The target is an archaeal alanyl-tRNA synthetase domain protein.

Target sequence: MDVAYPDEMSARAHTALHVVKGAAVRVLGEGARWTAGTFVEGGHGRLTLKFERKPTPDEISRIEEEANRCVERDLRIEVLELERGEAESTFGDLMYDLFPVPADVMILRVVLIRDVDGSIWNVNACNKSHVESTGRVGRITLGDARFRPSRSTLEIPFDVSTTP

Starting minibinder sequence: QKRVDAEEFDKEVEAKKADFSKNHGGSEISELKELFREAFDNGDYPYLHIVFQHLFDRSGDEDEELERLFQKLTDKLKELNPYILWYFIQ

In silico complex, binder last:
């Protein structure tokens, strides 16, 4: 019981990383597209992006709104296993984070979320567990963003609700 | 380097998270830095990952020692097993 409950929360929080990432790029623009790090512990997460400045409080509010709109849309989360060449041909570097995938990885596990209009909400090579749709993440609450000037990184903490 | 080794690393990190939070959820930054150095010296990289993440959450915006520790960690993991570094950054 207890072990299964934390595992579900972790899958929800890992999925929320993708939802928040898509929201952040929509609000802040393509300058925020490079993930520099992630961490998940229970239903708490932190998304770290390469970025040039701290977002305004209004921008953080808009990211939260967009993330929860993604949840409300209950978008299907696709997990694709693709040869690396095919994945790169299809998605380019959109599926990559700031740090490179090791050169000898030949098959990528690609997590894909499409918005209702068919556009990509988020696509990332990722090996973590995810829930089946964005609605199963539940409500997402963003914490106070932190900007680290020495690294040019933006940290966006979040929590997923205790129930979906 | 094997994907299996990196997957086992990830499982070990997950198994250690709850105990770490219980034992060190209230630890001071100086204690966490000590734990980092000890874990690095002992080669306990799953534990090291968790210690670093808690350090990162608690440090100030321009903590030069944290930057140095992060660089030291990523350099070491890249040298040992790029699959572990990749899983670590995800």
């Amino acid at each position: 019981m207890d072990v299964a409950y934390p595992d579900e929360m972790s899958a929800r929080a890992h999925t929320a990383l993708h939802v928040v990432k898509g929201a952040a790029v929509r609000v802040l623009g393509e300058g925020a597209r490079w993930t520099a790090g992630t961490f998940v512990e229970g239903g708490h997460g932190r998304l770290t992006l390469k970025f040039e400045r701290k977002p305004t409080p209004d921008e953080i509010s808009r990211i939260e709104e967009e993330a929860n709109r993604c949840v409300e849309r209950d978008l299907r989360i696709e997990v694709l296993e693709l040869e690396r060449g095919e994945a790169e041909s299809t998605f380019g570097d959109l599926m990559y984070d700031l740090f490179p995938v090791p050169a000898d990885v030949m098959i990528l596990r690609v997590v894909l979320i499409r918005d209702v209009d068919g556009s990509i909400w988020n696509v990332n090579a990722c090996n973590k567990s995810h829930v089946e749709s964005t609605g199963r993440v539940g409500r997402i609450t963003l914490g106070d963003a932190r900007f680290r000037p020495s690294r040019s990184t933006l940290e966006i903490p979040f929590d997923v609700s205790t129930t979906p | 380097q094997k994907r299996v080794d990196a997957e086992e690393f990830d499982k070990e990190v997950e198994a250690k998270k709850a105990d770490f939070s219980k034992n060190h959820g209230g630890s001071e930054i100086s204690e966490l830095k000590e734990l980092f150095r000890e874990a690095f010296d002992n080669g306990d990289y799953p534990y090291l990952h968790i210690v670093f993440q808690h350090l990162f959450d608690r440090s100030g915006d321009e903590d030069e020692e944290l930057e140095r520790l992060f660089q030291k960690l990523t350099d070491k993991l890249k040298e040992l097993n790029p699959y572990i570094l990749w899983y670590f950054i995800q």

All structures and binding effects described here are computed predictions, not measurements.

Is the S21F candidate worth synthesizing if the goal is tighter binding?

Prediction: Probably not; modelled binding looks unchanged. In the binder's first helix, S21 hydrogen-bonds to target E41. Phenylalanine rests against that glutamate instead, and binder H54 also loses its bond to it. New links elsewhere, including a salt bridge from binder D61 to target K54, may compensate. The starting design remains the template, the best design so far, on which each candidate is built and against which it is judged.

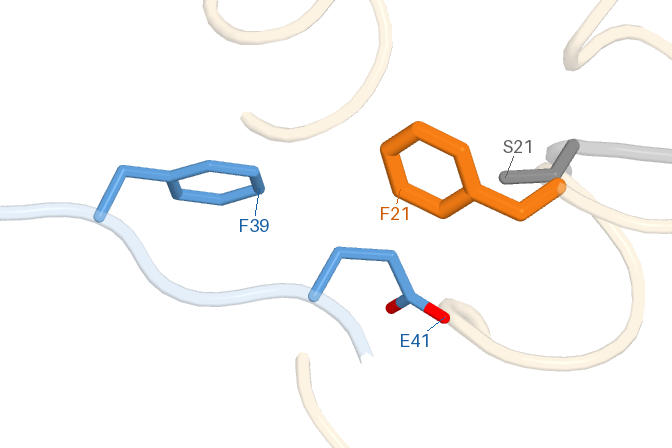
S21F beside target F39 and E41, with the old side chain gray, the new one orange and target residues blue. The close-ups each come from a single predicted structure, whose polar contacts are dashed; the text follows the consensus of the predictions, so the two can differ.

Should F70M+P82T be considered a gain-of-binding candidate?

Prediction: No, the expected effect is neutral. Methionine in binder helix 4 lies against target R151, which phenylalanine only grazes, while threonine in helix 5 gives up most of proline's contact with target P102. The two effects may cancel, and neither replacement is kept.

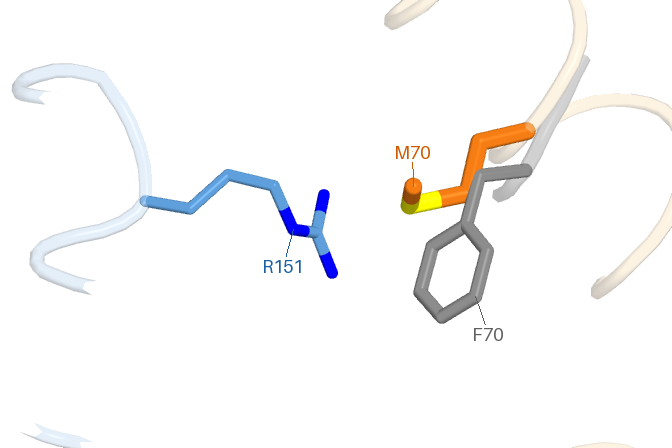
F70M beside target R151.

What is the effect of K17Y+I89L on binding?

Prediction: Neutral. In binder helix 1, tyrosine preserves lysine's contact with target F39 but trades a hydrogen bond to the target's V40 backbone for packing against E41. In helix 5, leucine still touches target F99 but lacks isoleucine's backbone hydrogen bond with target T38. The template stays the same.

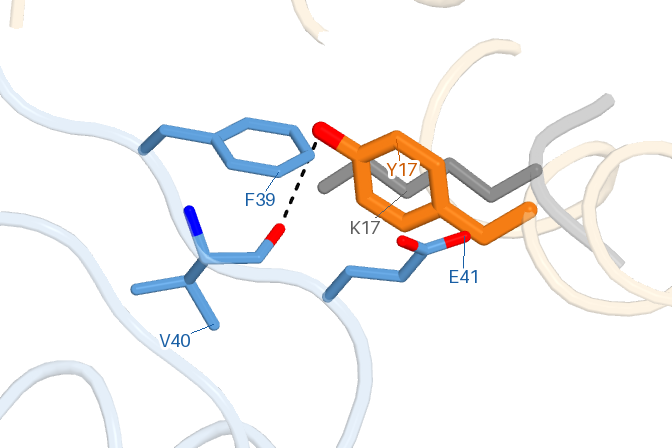
K17Y with target F39, V40 and E41.

A colleague thinks E62D binds more poorly than the template. Is that so?

Prediction: No, computed binding is comparable. Binder E62 sits in a loop and only brushes target P149, and the shorter aspartate has no lasting target contact. With the charge preserved, there is apparently little to lose. The template retains E62.

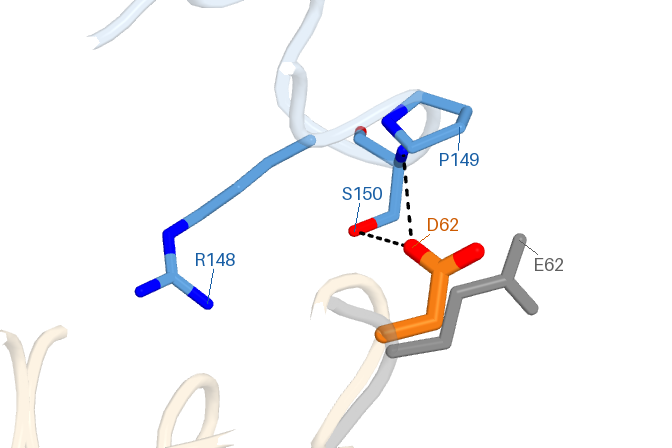
E62D with target R148, P149 and S150.

Does S21D leave the binder's affinity intact?

Prediction: No, predicted affinity drops. Serine in helix 1 hydrogen-bonds to target E41, and aspartate would plausibly be repelled by that negative charge. This candidate cannot be placed reliably on the target, however, so there are no new contacts against which to check the idea. S21 stays.

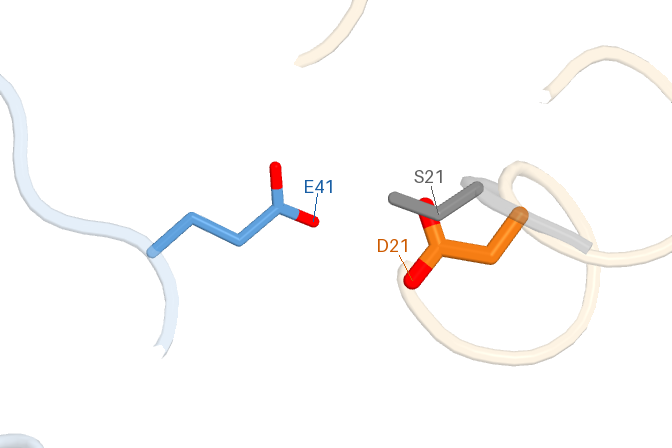
S21D with target E41.

Does I89N improve binding to the target?

Prediction: Yes, and the modelled gain is large. Isoleucine in binder helix 5 contacts target F99 and shares a backbone hydrogen bond with target T38. Asparagine loses that bond but keeps the F99 contact and also fits against target G37. Nearby, binder L85 and Q90 gain packing against target F99 and N127, respectively.

A less bulky, polar side chain may let this end of the helix settle closer to the target's strand. That seems to outweigh losses elsewhere, including the salt bridge from binder D10 to target K128 and the bond from binder S21 to target E41. I89N enters the template.

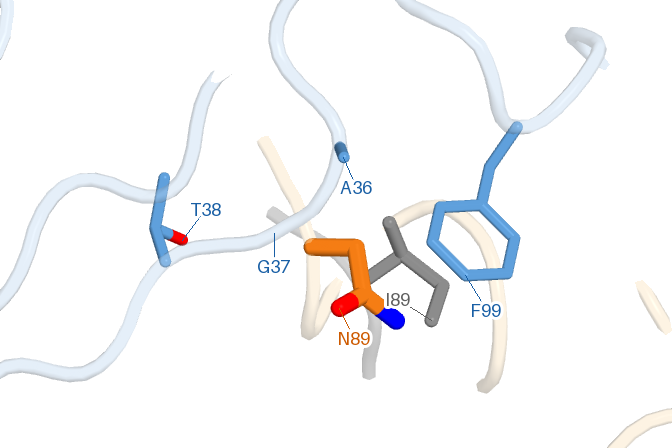
I89N among target A36, G37, T38 and F99.

If the goal is tighter binding, is P82K worth making?

Prediction: No, it is expected to bind worse. Proline in binder helix 5 lightly touches target P102, whereas lysine finds no stable partner. Contacts elsewhere are both gained and lost, and do not clearly explain the drop. Proline's rigidity may help shape this part of the binder, and it is retained.

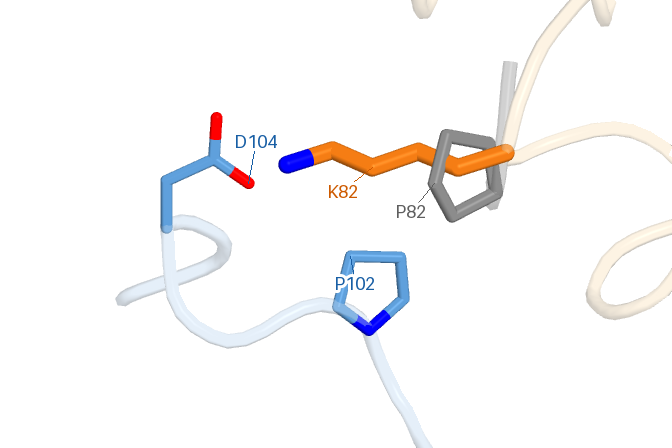
P82K with target P102 and D104.

Does Q53Y count as a gain-of-binding replacement?

Prediction: No, the computed loss of binding is large. Glutamine in binder helix 3 lies against target F39 and hydrogen-bonds to target R46. Tyrosine touches both but bonds to target H44 instead, and binder F56 loses its packing against that same arginine. The ring may be too bulky or rigid for a site that suits a flexible amide. The template keeps Q53.

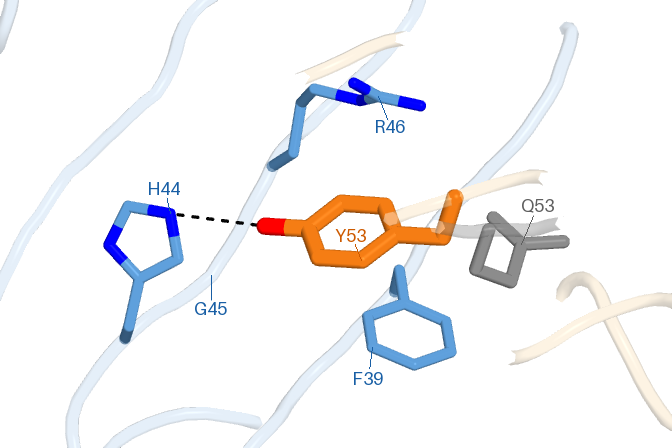
Q53Y among target F39, H44, G45 and R46.

How does F88D affect binding?

Prediction: Negative. Phenylalanine in binder helix 5 only skims target T38 and K128, and aspartate keeps just the faint T38 contact. Binder Y83 and Y87 lose their packing against target V105 and K128, respectively, so exchanging a nonpolar side chain for a charge may disturb how the helix sits. The replacement is dropped.

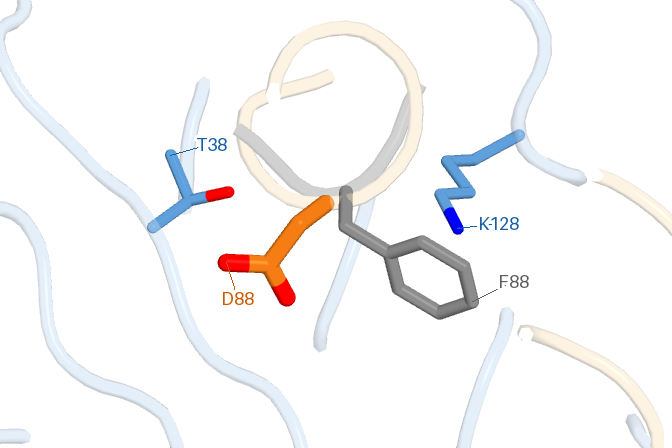
F88D with target T38 and K128.

Would a colleague be justified in ranking Q53H below the template?

Prediction: Yes, modelled binding is far weaker. Like glutamine at this helix 3 position, histidine contacts target F39 and hydrogen-bonds to target R46, so the local contacts do not explain so large a loss. Together with tyrosine, it suggests that a ring fits poorly here even when the bond survives. Q53 stays.

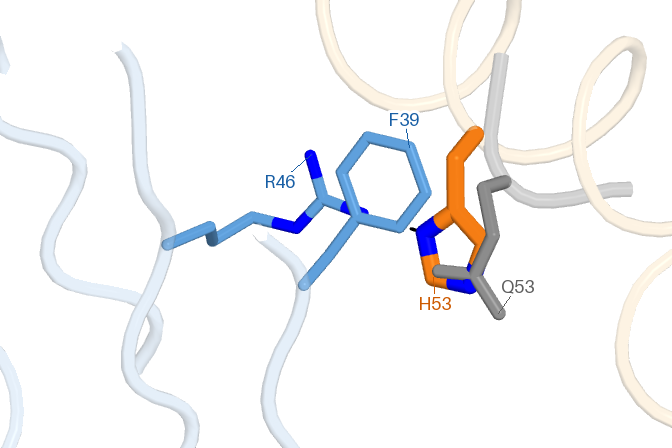
Q53H beside target F39 and R46.

Does S21F leave affinity intact when the template carries I89N?

Prediction: No, expected affinity falls. In this template, serine in helix 1 makes only slight contact with target E41. Phenylalanine presses against the glutamate, and binder H54 again loses its hydrogen bond to it. The gains that accompany S21F in the starting design do not recur, which may explain the different result, although binder D10 regains its salt bridge to target K128. The template is unchanged.

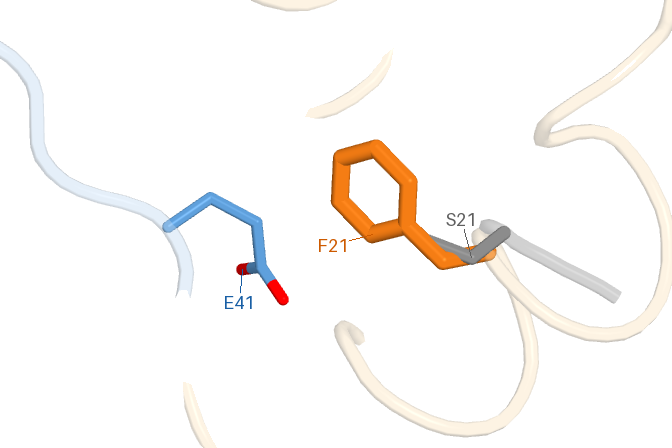
S21F beside target E41.

Does K11R strengthen binding to the target?

Prediction: No, the computed effect is roughly neutral. Lysine in binder helix 1 has no persistent target contact, and arginine only just reaches target M1. Swapping positive side chains at the margin of the interface seems to matter little, and K11 remains.

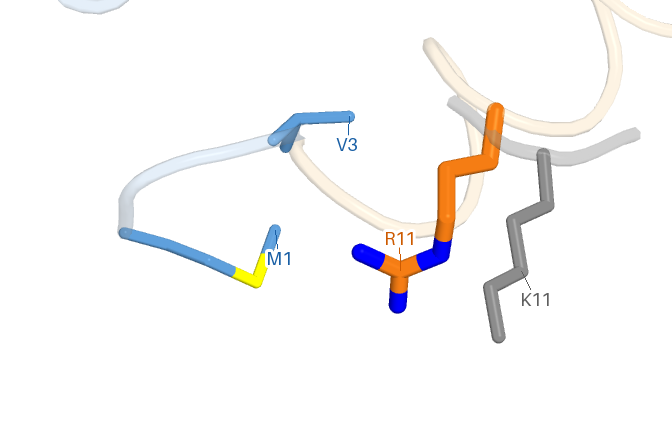
K11R with target M1 and V3.

Is D61E worth synthesizing for tighter binding?

Prediction: Yes, likely so; predicted binding improves. Aspartate in the loop after binder helix 3 forms a salt bridge with target R146. Glutamate, one carbon longer, pairs with target K54 instead, lies along target R146 and F147, and hydrogen-bonds to the F147 backbone. The extra reach probably lets the same charge engage more of the surface. D61E joins I89N in the template.

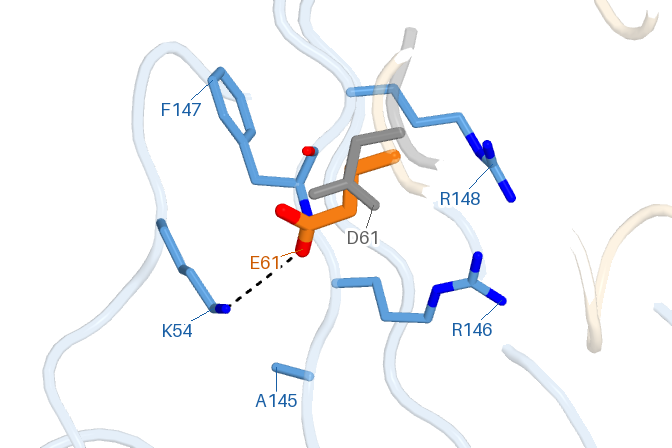
D61E among target K54, R146, F147 and R148.

Should F88L be classed as a gain-of-binding replacement?

Prediction: Yes, it is expected to gain binding. Leucine in helix 5 has no more than a glancing contact with target T38, much like phenylalanine. The benefit may be indirect: neighboring binder N89 now hydrogen-bonds with target T38, and binder D10 recovers its salt bridge to target K128. A smaller nonpolar side chain perhaps seats the helix better, even though binder Y83 and Y87 lose some contacts. F88L is carried forward.

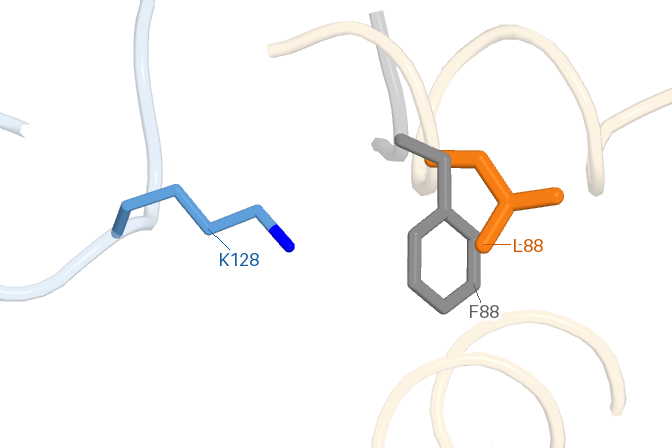
F88L with target K128.

What does L88H do to binding?

Prediction: Negative. Histidine hydrogen-bonds to the backbone of target T38, a residue that leucine hardly reaches. However, binder Q90 loses its hydrogen bonds to target T38 and N127, so the new bond may come at the expense of the chain's end. As with aspartate, a polar side chain seems ill suited to this helix 5 position. L88 stays.

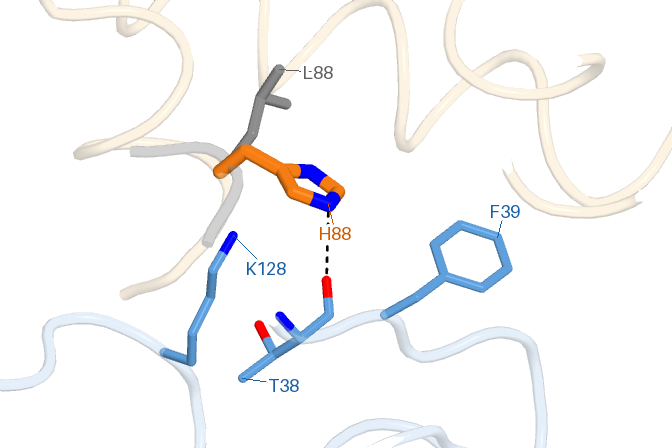
L88H with target T38, F39 and K128.

A colleague expects S21F to weaken the template carrying D61E+F88L+I89N. Does that hold?

Prediction: No, modelled binding is comparable. Serine's hydrogen bond to target E41 is lost, as is the one from binder H54. This time the ring on helix 1 rests against target F39 as well as E41, and the backbone of binder Q53 gains a bond to target R46, which may balance the cost. The template retains serine.

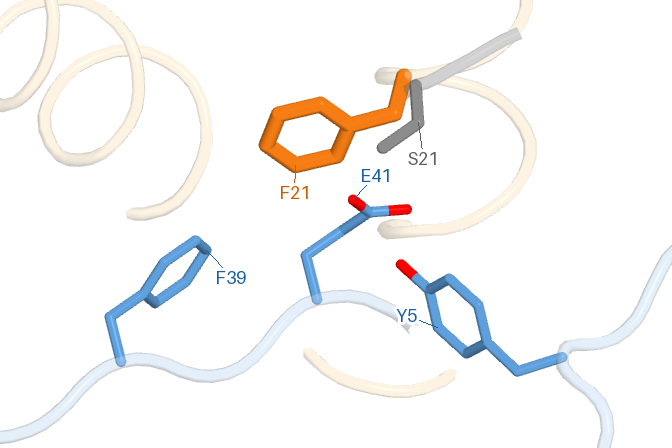
S21F with target Y5, F39 and E41.

Does K17I+Q53W leave the binder's affinity intact?

Prediction: No, computed affinity drops sharply. Isoleucine in helix 1 touches target E41 but forfeits lysine's contact with target F39 and its bond to the target's V40 backbone. Tryptophan in helix 3 lies against target F39 and R46, bonding to the arginine through its backbone in place of glutamine's side-chain bond. The result fits the poor showing of other rings at position 53, but K17I may share the blame. Neither is kept.

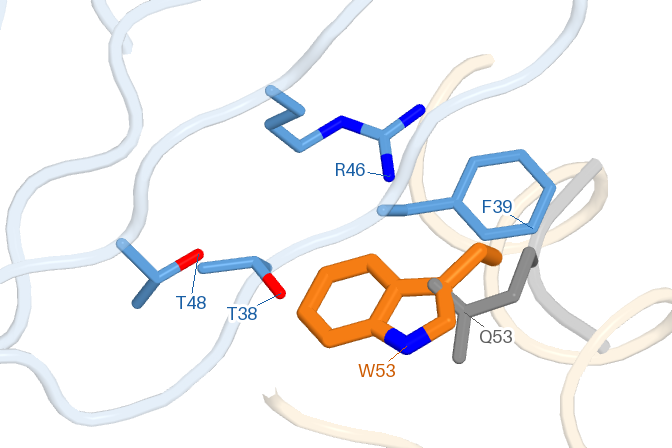
Q53W among target T38, F39, R46 and T48.

Does F52V+Y83D improve binding to the target?

Prediction: Yes, predicted binding is stronger. Position 52 in binder helix 3 makes no sustained target contact with either side chain. In helix 5, aspartate keeps tyrosine's contact with target P102 but brings a negative charge near target D104, normally a drawback. These direct contacts do not explain the gain.

Elsewhere, binder Q53 and D57 add hydrogen bonds to target R46 and H44, respectively, and binder F56 shifts from target R46 and E155 to R151. Helix 3 may therefore sit more favorably, though neither replacement can be credited alone. Both are kept.

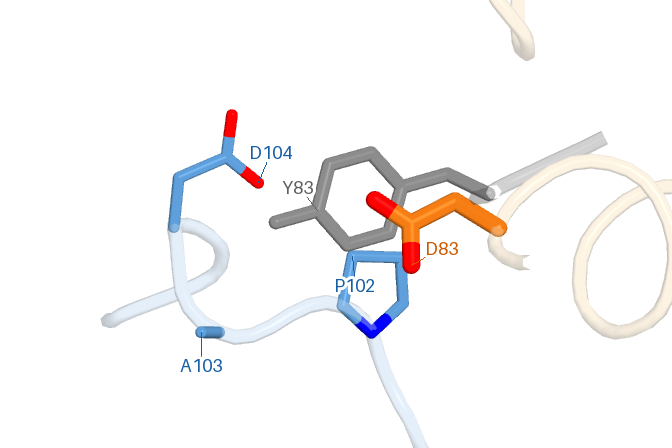
Y83D beside target P102, A103 and D104.

The best design overall carries F52V+D61E+Y83D+F88L+I89N. It is predicted to bind far better than the starting design, and its interface is modelled with confidence.

Final sequence: QKRVDAEEFDKEVEAKKADFSKNHGGSEISELKELFREAFDNGDYPYLHIVVQHLFDRSGEEDEELERLFQKLTDKLKELNPDILWYLNQ

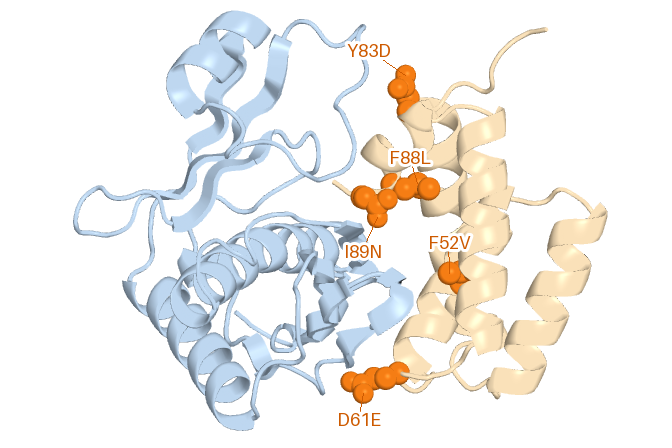
The whole final complex, with the target pale blue, the binder pale orange and side chains that differ from the start as orange spheres.

For this target, the predictions favor an interface carried by binder helix 3, the following loop and helix 5. Helix 3 does best with flexible, polar Q53 against target F39 and R46, supported by binder H54 bonding to target E41, aromatic F56 against target R148 and R151, and acidic D57 paired with target R46. In the loop, position 61 favors glutamate, which reaches target K54 and the F147 backbone.

In helix 5, the predictions favor a small amide at 89 beside target G37, T38 and F99, and a modest nonpolar side chain at 88. Binder L85, W86 and Y87 cover the target's hydrophobic loop from F99 to P102, while binder Q90 bonds to target T38 and N127. In helix 1, D10, K17 and S21 add polar links to target K128, V40 and E41, respectively.

The predictions argue against rings at binder position 53, aspartate or histidine at 88, lysine in place of P82, and aspartate at 21, where phenylalanine is at best neutral. Conservative replacements at peripheral positions 11 and 62 offer no expected gain.